The site on this target, a DUF721 domain-containing protein from Endomicrobium, posed a problem of mixed chemistry. Its helices and strands interspersed aliphatic and aromatic side chains with charged and polar ones, so a binder had to cover the greasy groups without stranding the others away from water. Every structure and binding effect described here was computed, not measured.

Target sequence: MSWTRSEEIISLLKKNLGLDEDFFTIRKIWEKEIGIGGTEIYGYKSGTIFVQTQSSAASFELTARKKEIIKKLNQYIGSSKIKNIKVKIK

Starting binder sequence: DDEEMLRKLRKMQRFLARQMRNYERQMAEIIEQLANGEGDAEELRREYNDAYEQFQLLREFAEMVEKLIRVLERAAA

The starting design, a 77-residue minibinder, met the target with two helices. Each candidate was compared with the reference, the best design up to that point, which was initially this sequence.

## Candidate 1: position 16

Mutating leucine 16 to asparagine was predicted to diminish binding. In the reference, this residue of the binder's first helix lay against the target's Leu13, whereas the mutant could not be placed reliably on the target. A polar amide is a poor partner for a leucine and is less suited to a helix, and either property may have contributed.

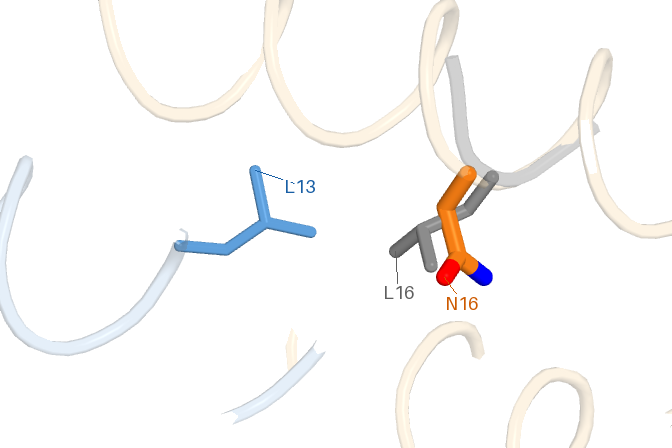
Leucine 16 to asparagine near the target's Leu13, with the old side chain in gray, the new one in orange and target residues in blue. The close-ups each come from a single predicted structure, whose polar contacts are dashed; some don't hold up in repeat predictions, and the text doesn't count them.

## Candidate 2: position 8

The lysine 8 to alanine mutant came out behind in the prediction. Lys8, in the binder's first helix, had donated a hydrogen bond to the backbone of the target's Asn16. Alanine has no side-chain donor, which may explain why the modelled complex became uncertain.

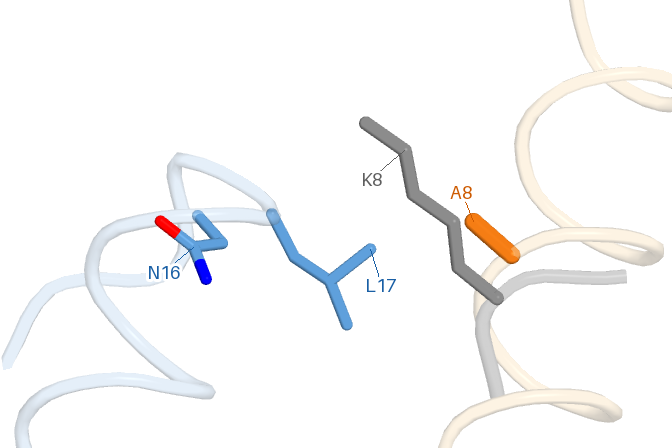
Lysine 8 to alanine, with the target's Asn16 and Leu17.

## Candidate 3: position 5

Changing methionine 5 to glutamine was computed to be unfavorable. Near the start of the binder's first helix, Met5 had rested on the target's Leu17 and Leu19. Glutamine has a similar reach but a polar tip, presumably a poor match for these leucines, and no dependable binding arrangement emerged.

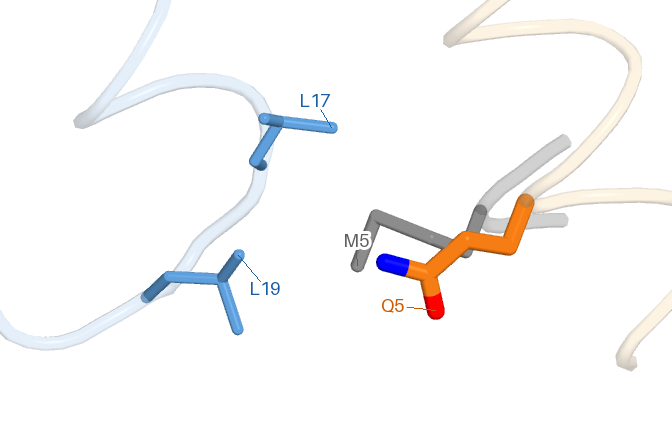
Methionine 5 to glutamine beside the target's Leu17 and Leu19.

## Candidate 4: position 72

With leucine 72 changed to methionine, predicted binding was essentially unchanged. Both side chains, late in the binder's second helix, only grazed the target's Tyr42. So marginal a contact probably had little to gain or lose from an exchange of similar apolar groups. The reference kept leucine.

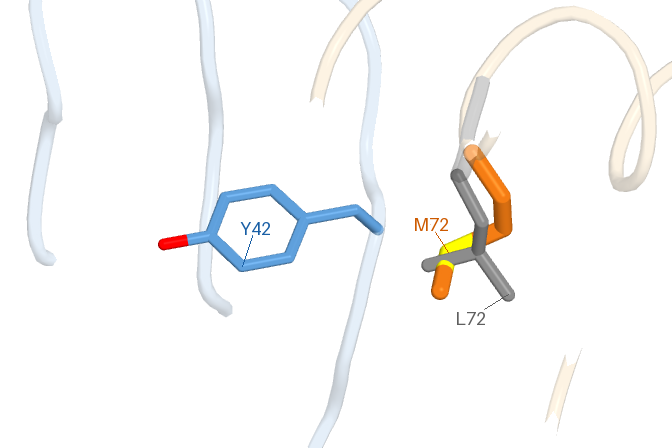
Leucine 72 to methionine, with the target's Tyr42.

## Candidate 5: position 16

The mutation of leucine 16 to alanine underperformed in silico. It shortened the binder side chain that had met the target's Leu13, and the resulting complex was poorly defined. Since alanine is apolar and favors helices, the two mutations here together suggested that leucine's hydrophobic bulk mattered.

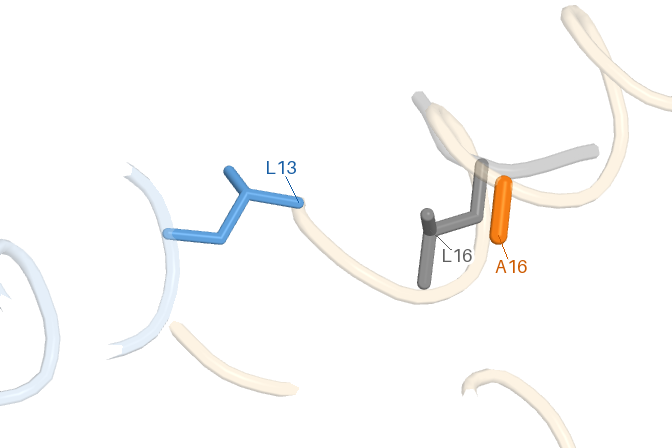
Leucine 16 to alanine, laid onto the earlier design's pose, near the target's Leu13.

## Candidate 6: position 74

Weaker binding was predicted for arginine 74 to glutamate. Arg74, toward the end of the binder's second helix, had formed a salt bridge with the target's Glu40, and the mutant had no trustworthy placement. The charge reversal plausibly turned an attraction into repulsion between carboxylates.

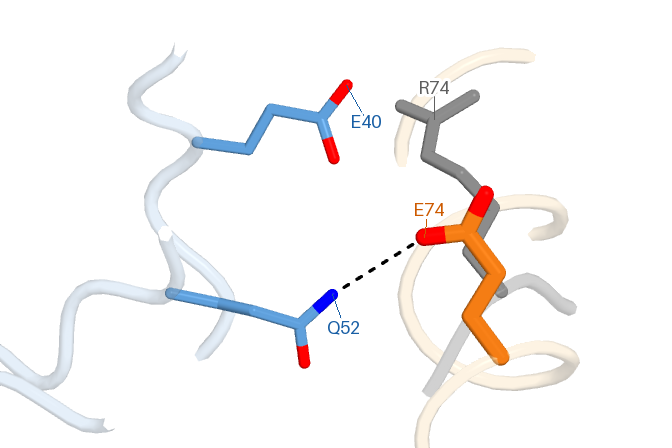
Arginine 74 to glutamate, with the target's Glu40 and Gln52.

## Candidate 7: position 68

Replacing leucine 68 with lysine put the design behind in the prediction. From the binder's second helix, Leu68 had leaned on the ring of the target's Phe23. The mutant's position on the target was unresolved, perhaps because lysine's charged end would have had to give up water in this apolar contact.

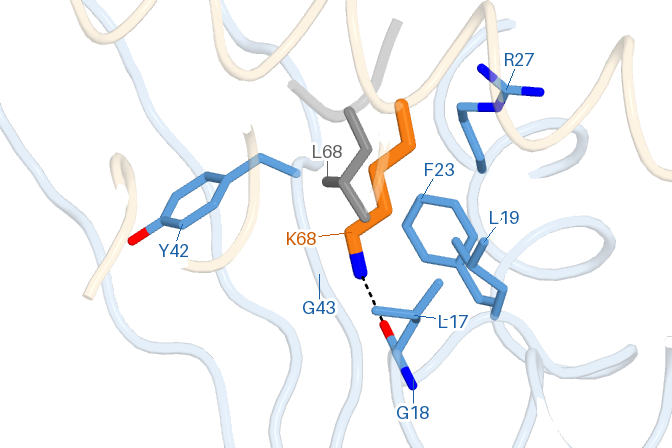
Leucine 68 to lysine among the target's Leu19, Phe23, Arg27 and Tyr42.

## Candidate 8: position 71

The calculation was unfavorable for valine 71 to tyrosine. The compact Val71 of the binder's second helix had sat against Glu40 and Tyr42 on the target's strand surface. No convincing complex was found with tyrosine, whose large, rigid ring may have been too much for the available space.

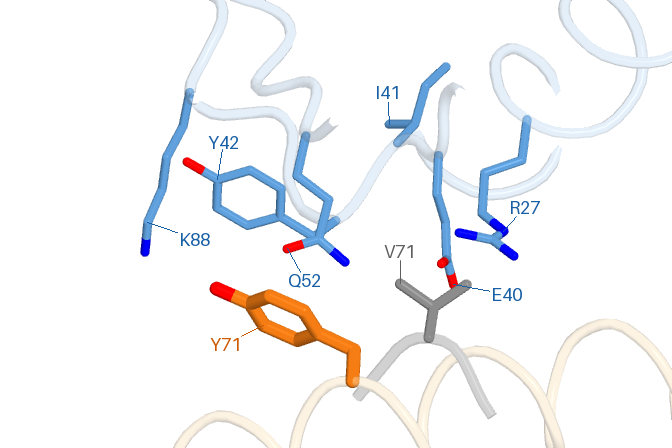
Valine 71 to tyrosine, with the target's Glu40, Tyr42 and Gln52.

## Candidate 9: position 58

Mutating leucine 58 to isoleucine left the design about level with the reference in silico. Leu58, in the binder's second helix, had touched the target's Ser6 and Ile10, while isoleucine retained only Ser6. Preserving size and apolar character was apparently sufficient despite the shifted branch point. The mutation was not carried forward.

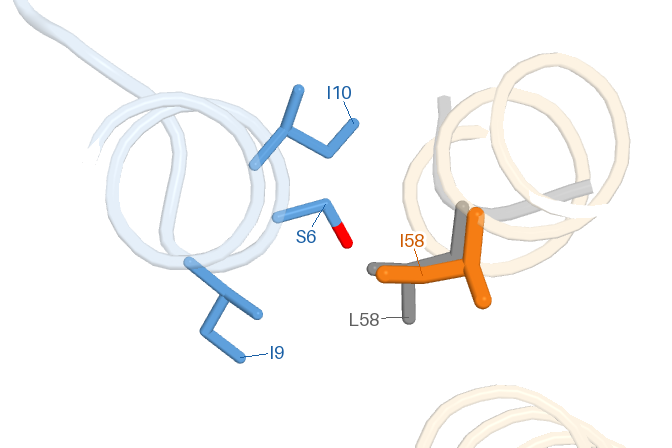
Leucine 58 to isoleucine near the target's Ser6, Ile9 and Ile10.

## Candidate 10: position 15

The change of phenylalanine 15 to tyrosine was computed to be roughly neutral. In the binder's first helix, phenylalanine had covered the target's Ile9 and Leu13, and tyrosine stayed on Leu13 alone. The shared aromatic ring seemed to preserve the useful part of the interaction. Phenylalanine was retained.

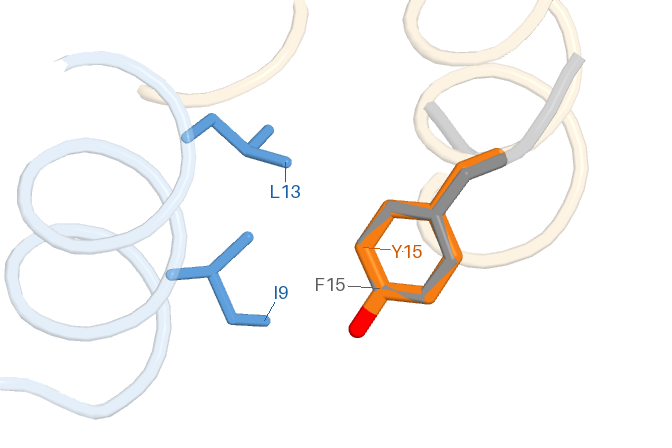
Phenylalanine 15 to tyrosine, with the target's Ile9 and Leu13.

## Candidate 11: position 58

The leucine 58 to tyrosine candidate underperformed in silico. Where the binder's leucine had fitted against the target's Ser6 and Ile10, tyrosine gave no reliable model of the complex. Given that isoleucine was tolerated, the likely difficulty was the ring's bulk or its polar hydroxyl.

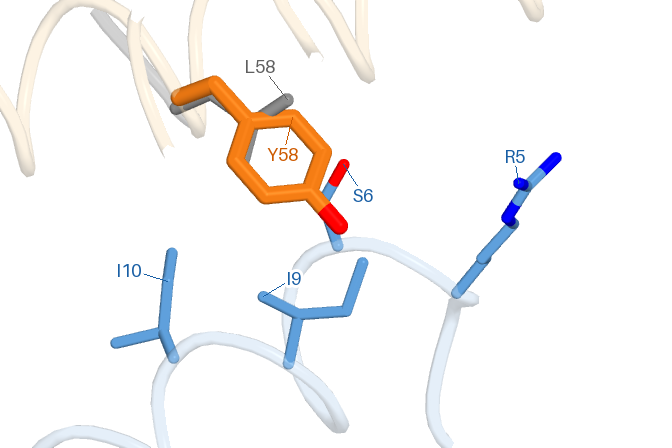
Leucine 58 to tyrosine, laid onto the earlier design's pose, with the target's Ser6, Ile9 and Ile10.

## Candidate 12: position 8

Exchanging lysine 8 for glutamine was predicted to diminish binding. Glutamine could in principle have replaced the binder's hydrogen bond to the backbone of the target's Asn16, yet the binding geometry was uncertain. Together with the alanine result, this hinted that lysine's length or positive charge mattered beyond polarity alone.

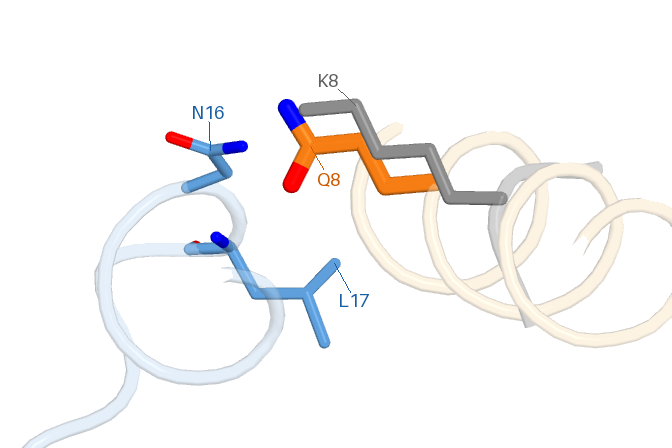
Lysine 8 to glutamine beside the target's Asn16 and Leu17.

## Candidate 13: position 61

Truncation of phenylalanine 61 to alanine was computed to be unfavorable. This ring in the binder's second helix had spanned Ile10, Leu13 and Lys14 along a target helix. A methyl group would probably have left a gap there, and the mutant did not settle into a well-defined complex.

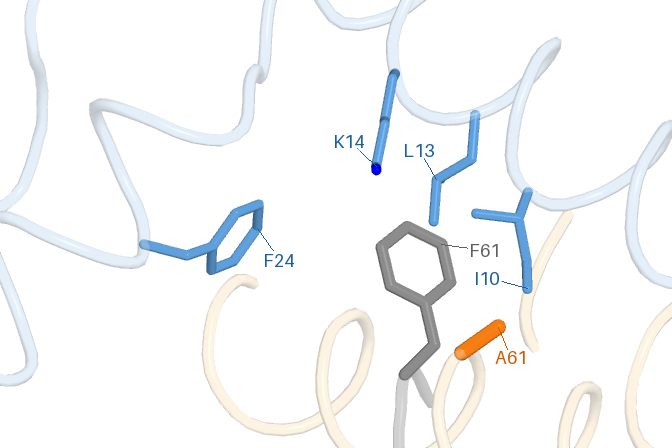
Phenylalanine 61 to alanine, with the target's Ile10, Leu13, Lys14 and Phe24.

## Candidate 14: position 61

The phenylalanine 61 to valine mutant came out behind in the prediction. Valine offered more apolar surface than alanine to the target's Ile10, Leu13 and Lys14, but the binder again could not be positioned with certainty. Hydrophobicity alone appeared insufficient without the ring's reach and breadth.

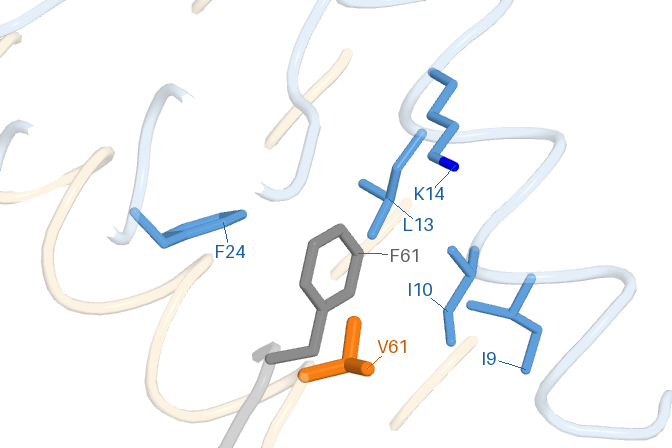
Phenylalanine 61 to valine near the target's Ile10, Leu13, Lys14 and Phe24.

## Candidate 15: position 12

Shortening methionine 12 to alanine was predicted to boost binding. Met12, in the binder's first helix, had pressed against the target's Leu13 and Leu17, whereas alanine merely brushed Leu13. Elsewhere, the binder's Gln19 and Leu58 both gained contact with the target's Ile9. Removing the long side chain may have let the helices settle more snugly, so that a local loss bought a better overall fit. This candidate became the reference.

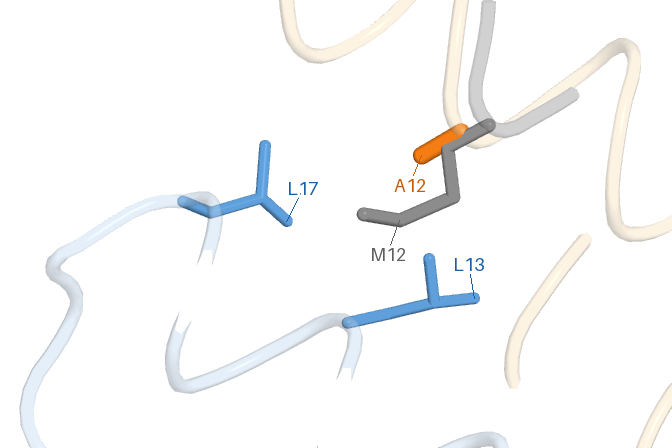
Methionine 12 to alanine, with the target's Leu13 and Leu17.

## Candidate 16: position 75

Mutating alanine 75 to isoleucine outperformed the new reference in silico by a wide margin. At the end of the binder's second helix, Ala75 had made a backbone hydrogen bond to the target's Lys90. Isoleucine instead nestled against Tyr42, Gln52 and Lys88 on the target's strands. Its branched hydrocarbon probably covered surface that alanine could not reach, including the tyrosine ring and the methylene stretches of the polar residues.

The binder's Arg74 also gained a hydrogen bond to the target's Gln52, and its Met5 regained contact with the target's Leu17. The reference now carried both Ala12 and Ile75.

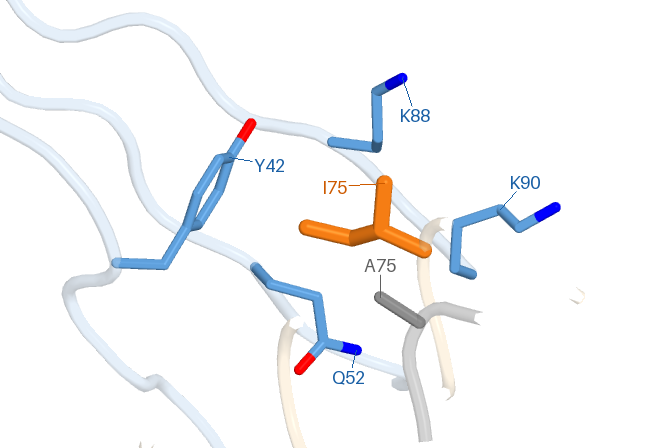
Alanine 75 to isoleucine among the target's Tyr42, Gln52, Lys88 and Lys90.

## Candidate 17: position 74

For arginine 74 to aspartate, the computed effect was unfavorable. In the current reference, the binder's Arg74 hydrogen-bonded to the target's Gln52 and lay along the target's Gln54. Aspartate lost that bond and only skimmed the target's Gln54 and Lys90. As with glutamate, a shorter, negative side chain seemed a poor substitute for a long, positive donor near the target's Glu40.

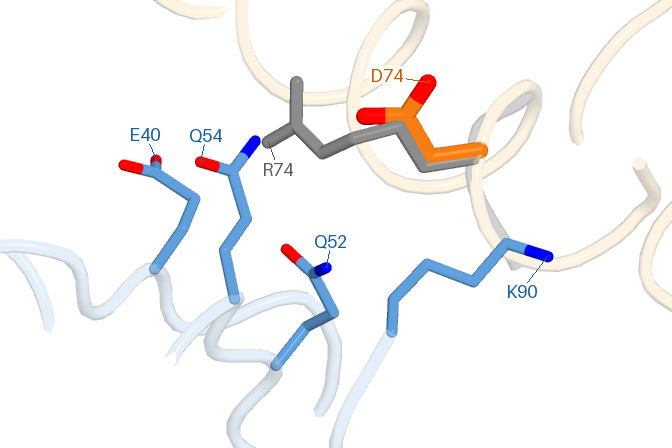
Arginine 74 to aspartate, with the target's Glu40, Gln52, Gln54 and Lys90.

## The final design

The best design was candidate 16, which combined methionine 12 to alanine with alanine 75 to isoleucine. It came out far ahead of the starting design in the prediction, and its interface was modelled with confidence.

Final binder sequence: DDEEMLRKLRKAQRFLARQMRNYERQMAEIIEQLANGEGDAEELRREYNDAYEQFQLLREFAEMVEKLIRVLERIAA

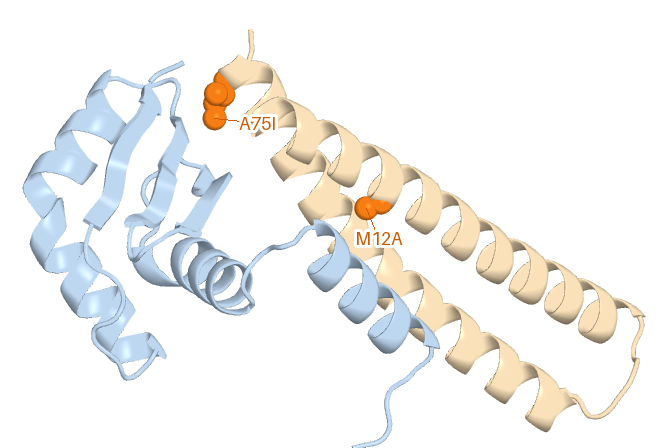
The whole final complex, with the target in pale blue, the binder in pale orange and the side chains that differ from the start as orange spheres.

## What the predictions favored

On the target's helical face, the predictions favored apolar side chains of the right size. These were the binder's Met5 against Leu17, Leu16 against Leu13, Leu68 against Phe23, and the broad ring of Phe61 across Ile10, Leu13, Lys14 and Phe24. Binder position 15 accepted either phenylalanine or tyrosine, position 58 accepted leucine or isoleucine, and position 12 did better with a small residue.

On the target's strands, they favored a compact valine at binder position 71 and a larger aliphatic residue, isoleucine, at 75, both meeting the target's Tyr42 and Gln52. Long, positive side chains were preferred at binder positions 74 and 8, although Lys8 was tested only in the starting design and its hydrogen bond was absent from the final model. The binder's Gln54 hydrogen-bonded to the target's Thr4 and Ser6 but was never varied.

The changes to avoid, according to the predictions, were polar or charged groups at binder positions 5, 16 and 68, small residues at 16 and 61, tyrosine at 58 and 71, neutral replacements for Lys8, and acidic residues at 74.